Mutating a nanobody against the FAD assembly factor SdhE

The binder covers a largely helical patch of SdhE, an FAD assembly factor from Alphaproteobacteria, where charged side chains lie among aliphatic and aromatic ones. It is a 126-residue nanobody, and all three of its CDR loops reach this surface. The structures and binding effects described here come from computation, not from measurement.

Target sequence: MTGNNPQVETEEPIENWRKRLTFRAWHRGTREMDLLMGSFAEKYIGGFDRTDLAFFEEILMNNDPDVYDWISGRKEPSAEISSKVLDLLLAHRFVEGGK

Starting binder sequence: QVQLVESGGGSVQAGGSLRLSCAASGNIRSFHSVGWFRQAPGKEREGVAALFLLLGTTYYADSVKGRFTVSLDNAKNTVYLQMNSLKPEDTALYYCAATDELIDSDEIEEEDYDYWGQGTQVTVSA

Predicted starting complex, target first:
């Protein structure tokens, strides 16, 4: 068996990337942000392609007070962070009693 | 400029109930959290209960779990603390407090809250 694939990527497998970002989303450091970011990841991350994951990772690198202010509408996010993933996050609600 | 006004304090026998109200001068939903603290004579002020308005989550000190319930009435712009099965050790000056900053809902600390009411006295006799 000599079939090495010379195009094997050095990038993280996409499921490993989804798992890592889901963990980061659940471990923000406050209960409110854990619930909000974690539930968002659980709902959407399975449908994210690599471009979406990169946007989500960028959002997760921001400070929680800033992200909270965007979600609550107290501040506008900068154009630099804008994306379809951010639009989904800003519309996301933690839903009591299921869906 | 934001003002919080507590009401509903008074004297009650052990086993009784009281409901405290916290009315806000501005839109109460502009806060991240509205909480209740209490201070008994000779003791430090301690967190009792809080409501976190974005997700509707709550905090309760272990000493009041199952007996106290915090709630919001949007139409009256008021947060309530329903206190049931009152005990003499619940005797204290009760304060409403609020913050518009993100804080952790797993516990509350006095320094996390920026706006404070004047307090309302609750006295529970044996």
């Amino acid at each position: 068996m000599t079939g090495n694939n010379p195009q094997v990527e050095t990038e993280e497998p996409i499921e490993n990337w989804r798992k890592r970002l889901t963990f980061r989303a659940w471990h923000r450091g406050t209960r409110e942000m854990d619930l909000l970011m974690g539930s968002f990841a659980e709902k959407y991350i399975g449908g994210f392609d690599r471009t979406d994951l990169a946007f989500f990772e960028e959002i997760l690198m921001n400070n929680d007070p800033d992200v909270y202010d965007w979600i609550s509408g107290r501040k506008e996010p900068s154009a630099e962070i804008s994306s379809k993933v951010l639009d989904l996050l800003l519309a996301h609600r933690f839903v009591e009693g299921g869906k | 400029q934001v003002q919080l006004v507590e009401s509903g304090g008074g004297s009650v026998q052990a086993g009784g109930s009281l409901r405290l109200s916290c009315a806000a001068s501005g839109n109460i939903r502009s806060f991240h959290s509205v909480g209740w603290f209490r201070q008994a004579p000779g003791k430090e002020r301690e967190g009792v209960a809080a409501l976190f308005l974005l997700l509707g989550t709550t905090y309760y000190a272990d000493s009041v779990k199952g007996r106290f319930t915090v709630s919001l009435d949007n139409a009256k712009n008021t947060v309530y603390l329903q206190m049931n099965s009152l005990k003499p050790e619940d005797t204290a000056l009760y304060y409403c407090a609020a913050t518009d900053e993100l804080i952790d809902s797993d516990e509350i600390e006095e320094e996390d809250y920026d706006y404070w009411g004047q307090g309302t006295q609750v006295t529970v006799s044996a």

Residues are numbered sequentially along each chain, not by an antibody scheme. In the starting complex, the binder's CDR1 meets target E32 and Y68. CDR2 lies against target R31, E32, L35, Y68, I71 and F94, while CDR3 reaches target T30, R31, M33, D64, Y68 and R74. Every mutation is in the binder. Each variant is made from the best design so far, initially the starting design, and its mutations are carried forward only if it takes that design's place.

Variant 1. Consider L55N/T57H. Relative to the starting design, predicted affinity is sharply lowered. In CDR2, L55 originally rests against target E32, L35 and F94, while T57 touches target R31 and donates a hydrogen bond to E32. The variant cannot be placed reliably on the target, so its contacts are unknown. Putting polar asparagine beside two hydrophobic residues is a plausible cost, but the histidine may share the blame.

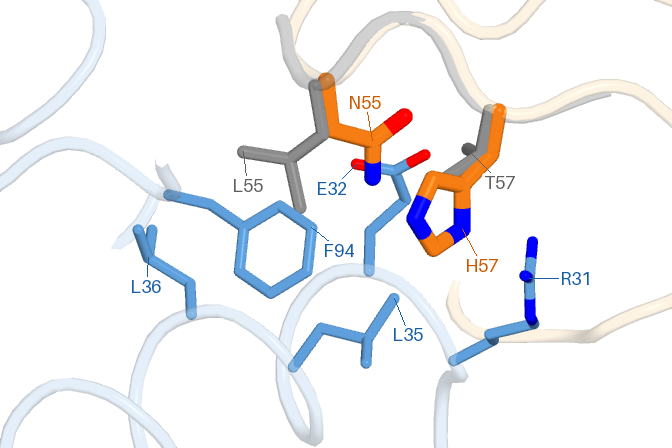
L55N/T57H laid onto the earlier design's pose near target R31, E32, L35 and F94, with old side chains gray, new ones orange and target residues blue. Each close-up shows one of several predicted models, with close polar atoms joined by dashes; the discussion ignores those that don't recur across predictions.

Variant 2. For D104Q, the computed verdict is a loss. D104, in CDR3, sits against target T30 and hydrogen-bonds to the backbone of target R31. Glutamine is longer and uncharged, and may fit that backbone less well, although no dependable pose is available to show it.

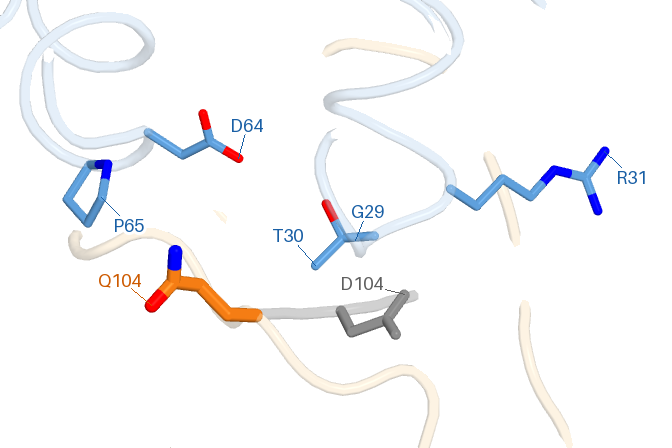
D104Q beside target T30, R31 and D64.

Variant 3. The L102M/D106G variant's affinity is estimated to be lower than that of the best design so far. L102 nestles among target M33, D64 and Y68, and D106 forms a salt bridge with target R31. Methionine is more flexible than leucine, and glycine removes the charge while loosening the loop. With two changes and an uncertain pose, the cost cannot be assigned to either.

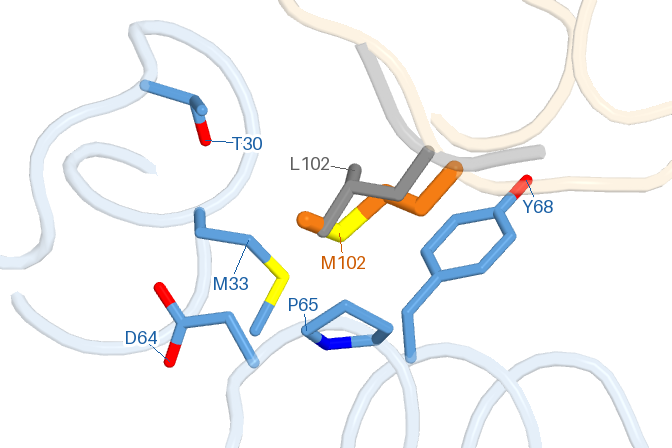
L102M among target M33, D64, P65 and Y68.

Variant 4. With D106L in the binder, predicted binding is greatly worsened. Leucine cannot reproduce the aspartate's salt bridge to target R31 or accept a hydrogen bond with its side chain. The new geometry is unresolved, but this single mutation suggests that a polar partner for R31 matters here.

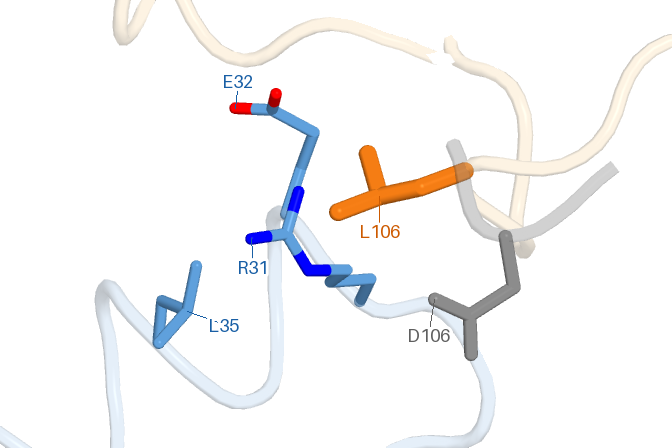
D106L laid onto the earlier design's pose, near target R31, E32 and L35.

Variant 5. When L102A/S105G is introduced, binding is predicted to weaken. Alanine has little of the bulk that L102 sets against target M33, D64 and Y68, whereas S105 only grazes target R31 and E32. Lost packing and a floppier CDR3 are both possible causes, and no trustworthy pose emerges to help distinguish them.

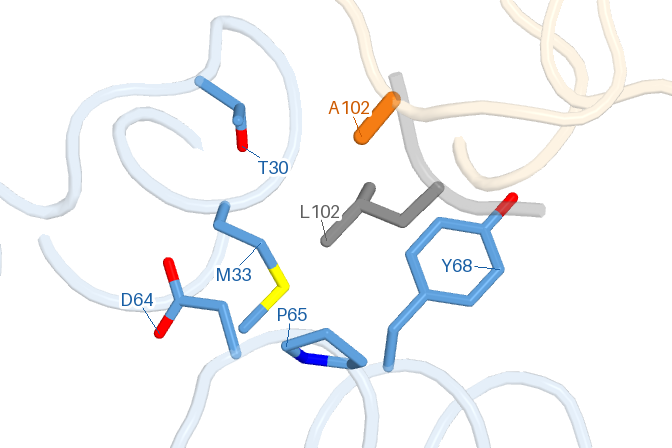
L102A with target M33, D64, P65 and Y68.

Variant 6. Modelled binding after F52L moves downward. The ring of F52, in CDR2, lies against target E32. Leucine is also hydrophobic but lacks that broad, flat face, so it may cover the glutamate or support the loop less well. Where this variant sits is unclear.

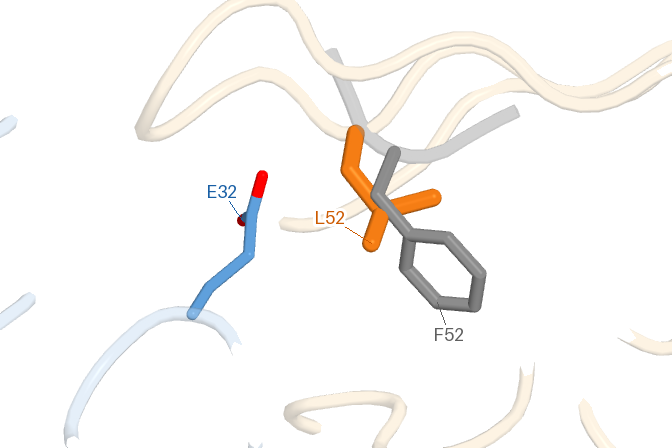
F52L next to target E32.

Variant 7. Consider D100A/D104H. Relative to the best design so far, predicted affinity is lowered. The pair removes two carboxylates from CDR3: that of D100, which forms a salt bridge with target R74, and that of D104, at the backbone of target R31. The replacements' contacts cannot be established. The result agrees with D104Q, but says little about D100 alone.

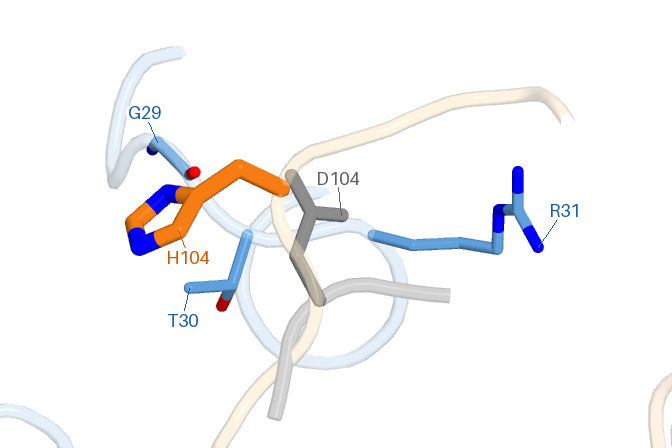
D104H near target G29, T30 and R31.

Variant 8. For T58I, the computed verdict is a loss. T58, in CDR2, only brushes target R31, and the isoleucine variant has no well-defined pose. The contacts do not explain this result.

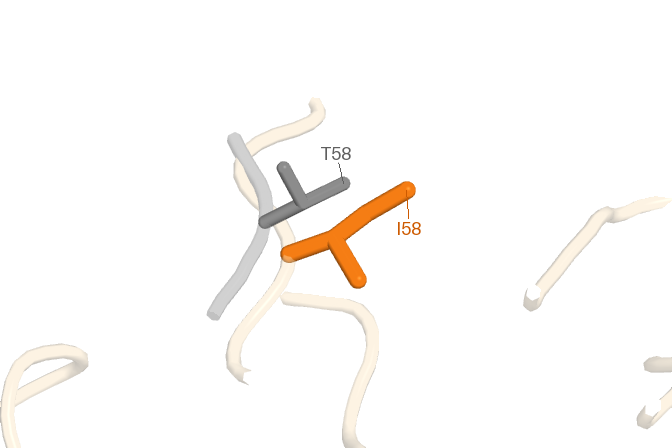
T58I, with no target residue close enough to be drawn.

Variant 9. The H32Q variant's affinity is estimated to be lower than that of the starting design, which is still the best so far. Binder H32, in CDR1, touches target E32 and Y68 and hydrogen-bonds to the tyrosine. Glutamine can also form hydrogen bonds, but its flexible, polar side chain may pack less well against Y68. The placement is too uncertain to confirm this.

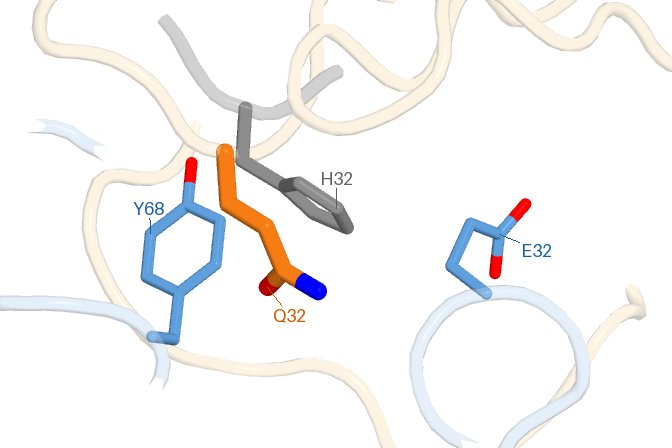
H32Q beside target E32 and Y68.

Variant 10. With H32V/T57L in the binder, predicted binding is greatly improved, and this becomes the best design so far. V32 keeps the packing on target Y68 while giving up histidine's hydrogen bond and its contact with target E32. L57 likewise gives up threonine's hydrogen bond to E32, but lies against target R31, E32 and now L35. Nearby, the backbone of binder L55 gains a hydrogen bond to E32, and binder Y59 meets R31. Binder D100 loses its salt bridge and packing with target R74, and D104 leaves target T30. Better nonpolar packing appears to outweigh the lost polar contacts, though the credit belongs to the two mutations jointly.

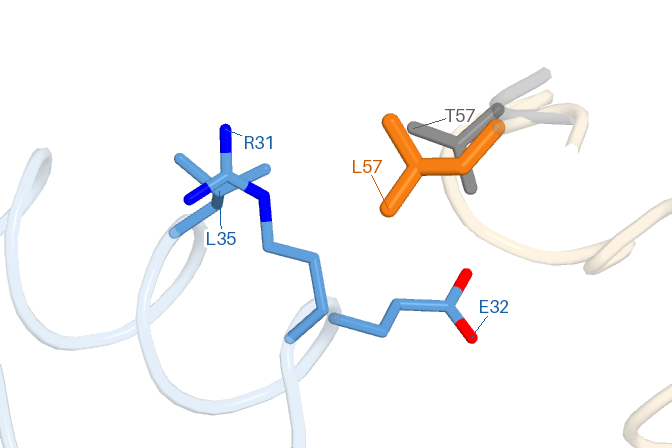
T57L against target R31, E32 and L35.

Variant 11. When L55E/I103N is introduced into this new design, binding is predicted to weaken severely. L55 now rests on target E32, L36 and F94. E55 keeps L36 and F94, reaches target R93 and hydrogen-bonds to the backbone of F94, but loses both the packing and the backbone hydrogen bond with E32. Position 103 remains at the fringe, near target T30, with either residue. A charge in a largely hydrophobic site is the likelier problem, although N103 could also disturb CDR3.

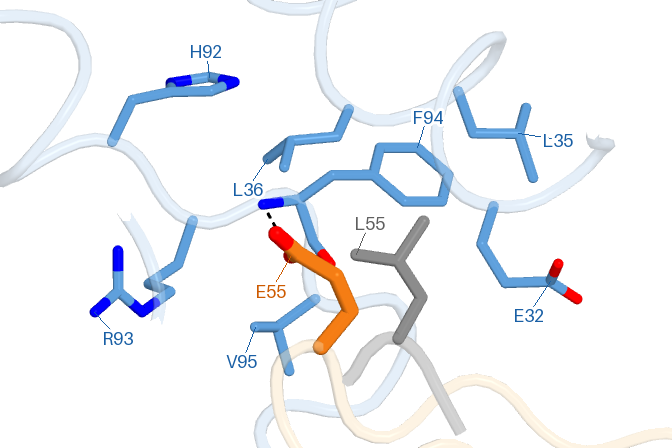
L55E near target E32, L36, R93 and F94.

Variant 12. Modelled binding after G56L moves neither up nor down to any real extent, so G56 stays. Both glycine and leucine merely skim target E32, and neighboring binder L55 loses its contact with target L36. Hydrophobic bulk seems to bring little where it has no target surface to cover.

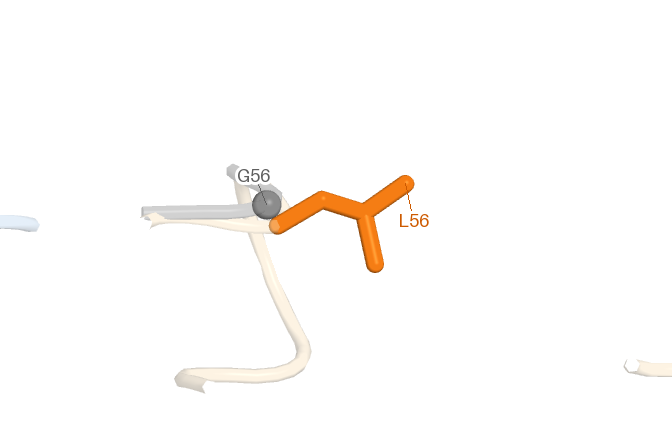
G56L, with no target residue near enough to appear.

Variant 13. Consider L102F. Predicted affinity is raised, and the variant becomes the best design so far. Phenylalanine touches the same target residues that leucine does at this stage: M33, D64, P65 and Y68. Its larger ring probably fills the site more completely, and methionine, proline and tyrosine are all good partners for an aromatic face. Elsewhere, a backbone hydrogen bond to target R74 is gained at binder F31 and lost at D100, and binder D106 settles against target T30. The predicted gain comes despite the loss of the L55 backbone bond to target E32 and the approach of binder D104 to the like-charged target D64.

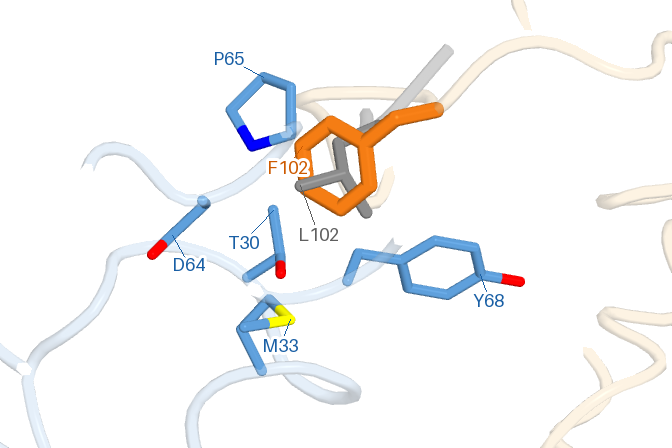
L102F among target M33, D64, P65 and Y68.

Variant 14. For S105A, the computed verdict is a large loss. Serine and alanine both make only glancing contact with target T30. Binder F52 loses its packing on target E32, yet the L55 backbone bond to E32 returns and D104 moves away from target D64. These mixed shifts do not account for so large an effect. The serine hydroxyl may help hold CDR3 in shape.

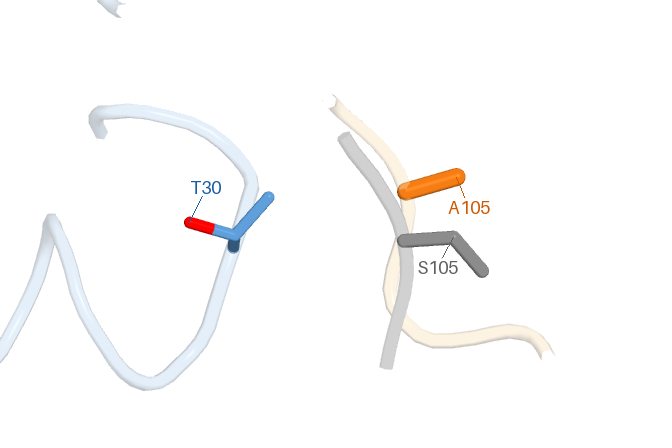
S105A near target T30.

Variant 15. The L57D variant's affinity is estimated to be far lower than that of the best design so far. L57 lies across target R31, E32, L35 and E96. Aspartate forms a salt bridge with R31, but surrenders that packing and brings its negative charge close to E32. Binder D106 also loses its packing on R31, while the L55 backbone bond to E32 reappears. The site apparently rewards a nonpolar side chain, which can cover L35 and the carbon stems of the charged residues, more than a new ion pair.

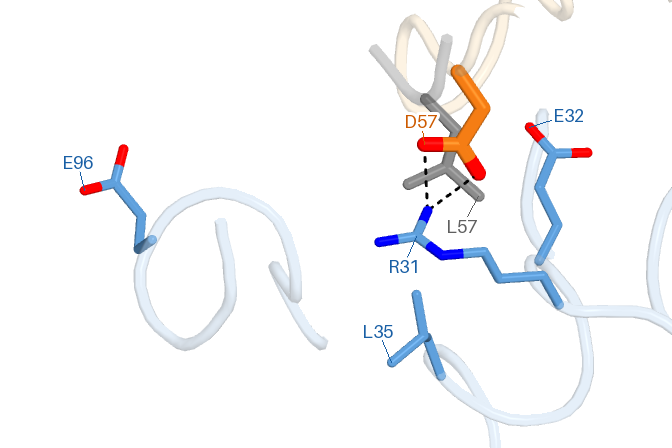
L57D among target R31, E32, L35 and E96.

Variant 16. With V32H/F102L in the binder, predicted binding is greatly worsened. This restores two starting residues and leaves only T57L. H32 packs on target Y68 and hydrogen-bonds to both Y68 and E32, and L102 touches the same residues as F102. Binder D104 regains its contacts with target T30 and the R31 backbone, D106 leaves T30, and the backbone bond to target R74 passes from F31 back to D100. Added hydrogen bonds thus do not ensure better predicted binding. The drop exceeds the earlier gain from L102F, which suggests that valine at 32 contributes too.

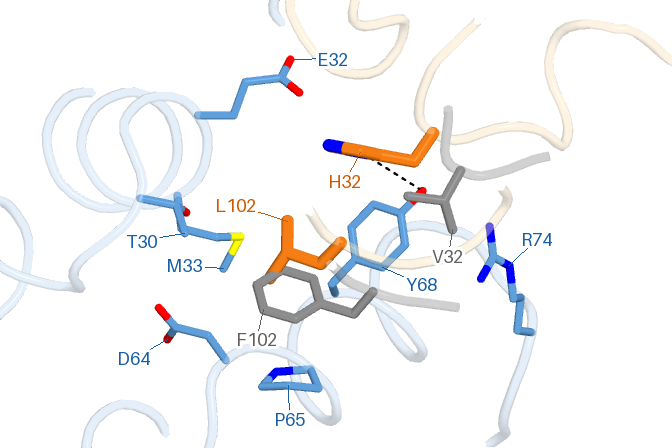
V32H/F102L with target E32, M33, D64, P65 and Y68.

Variant 17. When L55Y/D100L is introduced, binding is predicted to weaken. Y55 retains leucine's contacts with target E32, L36 and F94 and adds R93. Position 100 hardly reaches target R74 as either aspartate or leucine. The contacts offer no clear explanation: tyrosine may fit awkwardly, or D100 may support its own loop.

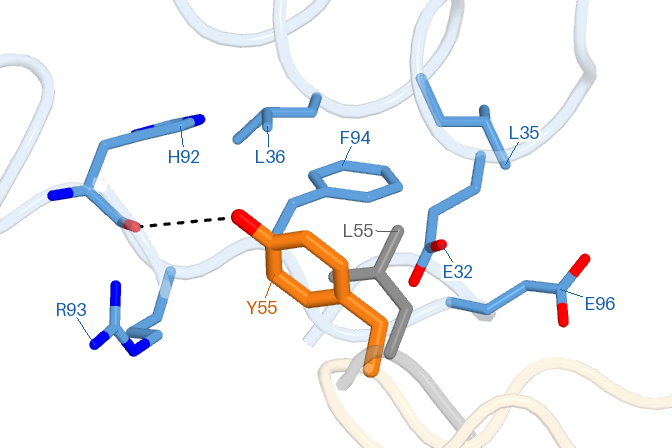
L55Y near target E32, L36, R93 and F94.

Variant 18. Modelled binding after V32G moves downward. Without a side chain, position 32 all but loses contact with target Y68. The backbones of binder S30 and F31 also lose their hydrogen bonds to target R74, although the D100 backbone gains one. Valine probably both covers the tyrosine and steadies CDR1.

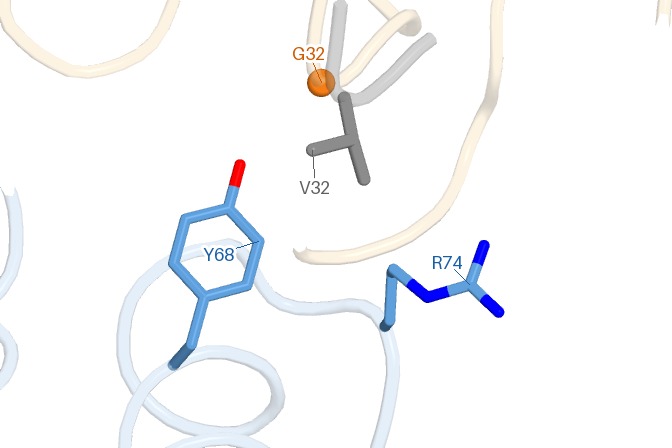
V32G with target Y68 and R74.

The best design overall is variant 13, which carries H32V/T57L/L102F. It is predicted to bind far better than the starting design, and its interface is modelled with confidence.

Final binder sequence: QVQLVESGGGSVQAGGSLRLSCAASGNIRSFVSVGWFRQAPGKEREGVAALFLLLGLTYYADSVKGRFTVSLDNAKNTVYLQMNSLKPEDTALYYCAATDEFIDSDEIEEEDYDYWGQGTQVTVSA

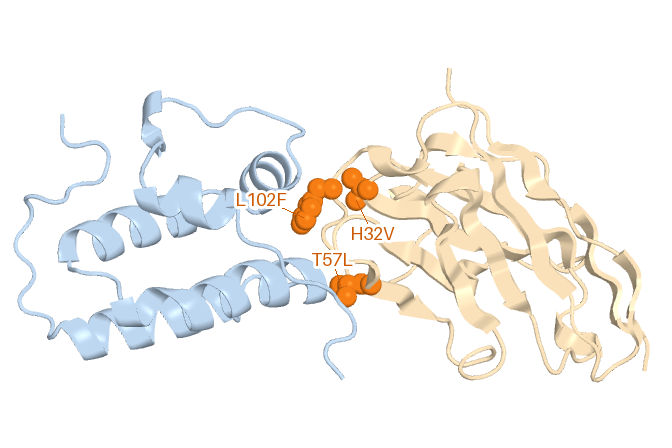
The final complex, with the target pale blue, the binder pale orange and the side chains that differ from the start as orange spheres.

Against this surface of SdhE, the predictions favor well-fitted nonpolar side chains in two areas. Around target Y68, they favor a compact valine at binder position 32 and an aromatic ring at 102, which also covers target M33, D64 and P65. Binder L54 adds packing on Y68 and S72, though it is never varied. Around target E32, they favor phenylalanine at 52, leucine at 55 reaching target L36 and F94, and leucine at 57 spanning target R31, L35 and E96.

Polar contacts complete the modelled interface. The backbones of binder S30 and F31 hold target R74, while the T58 backbone and D106 engage target R31. The predictions favor keeping D106, S105, T58 and D104, although D104 is tested only before it comes close to target D64. They disfavor an acidic residue at 57, glutamine or glycine at 32 and, on the evidence of paired mutations only, polar replacements at 55 or a return to smaller side chains at 102. Above all, they disfavor trading close packing for an extra hydrogen bond or salt bridge.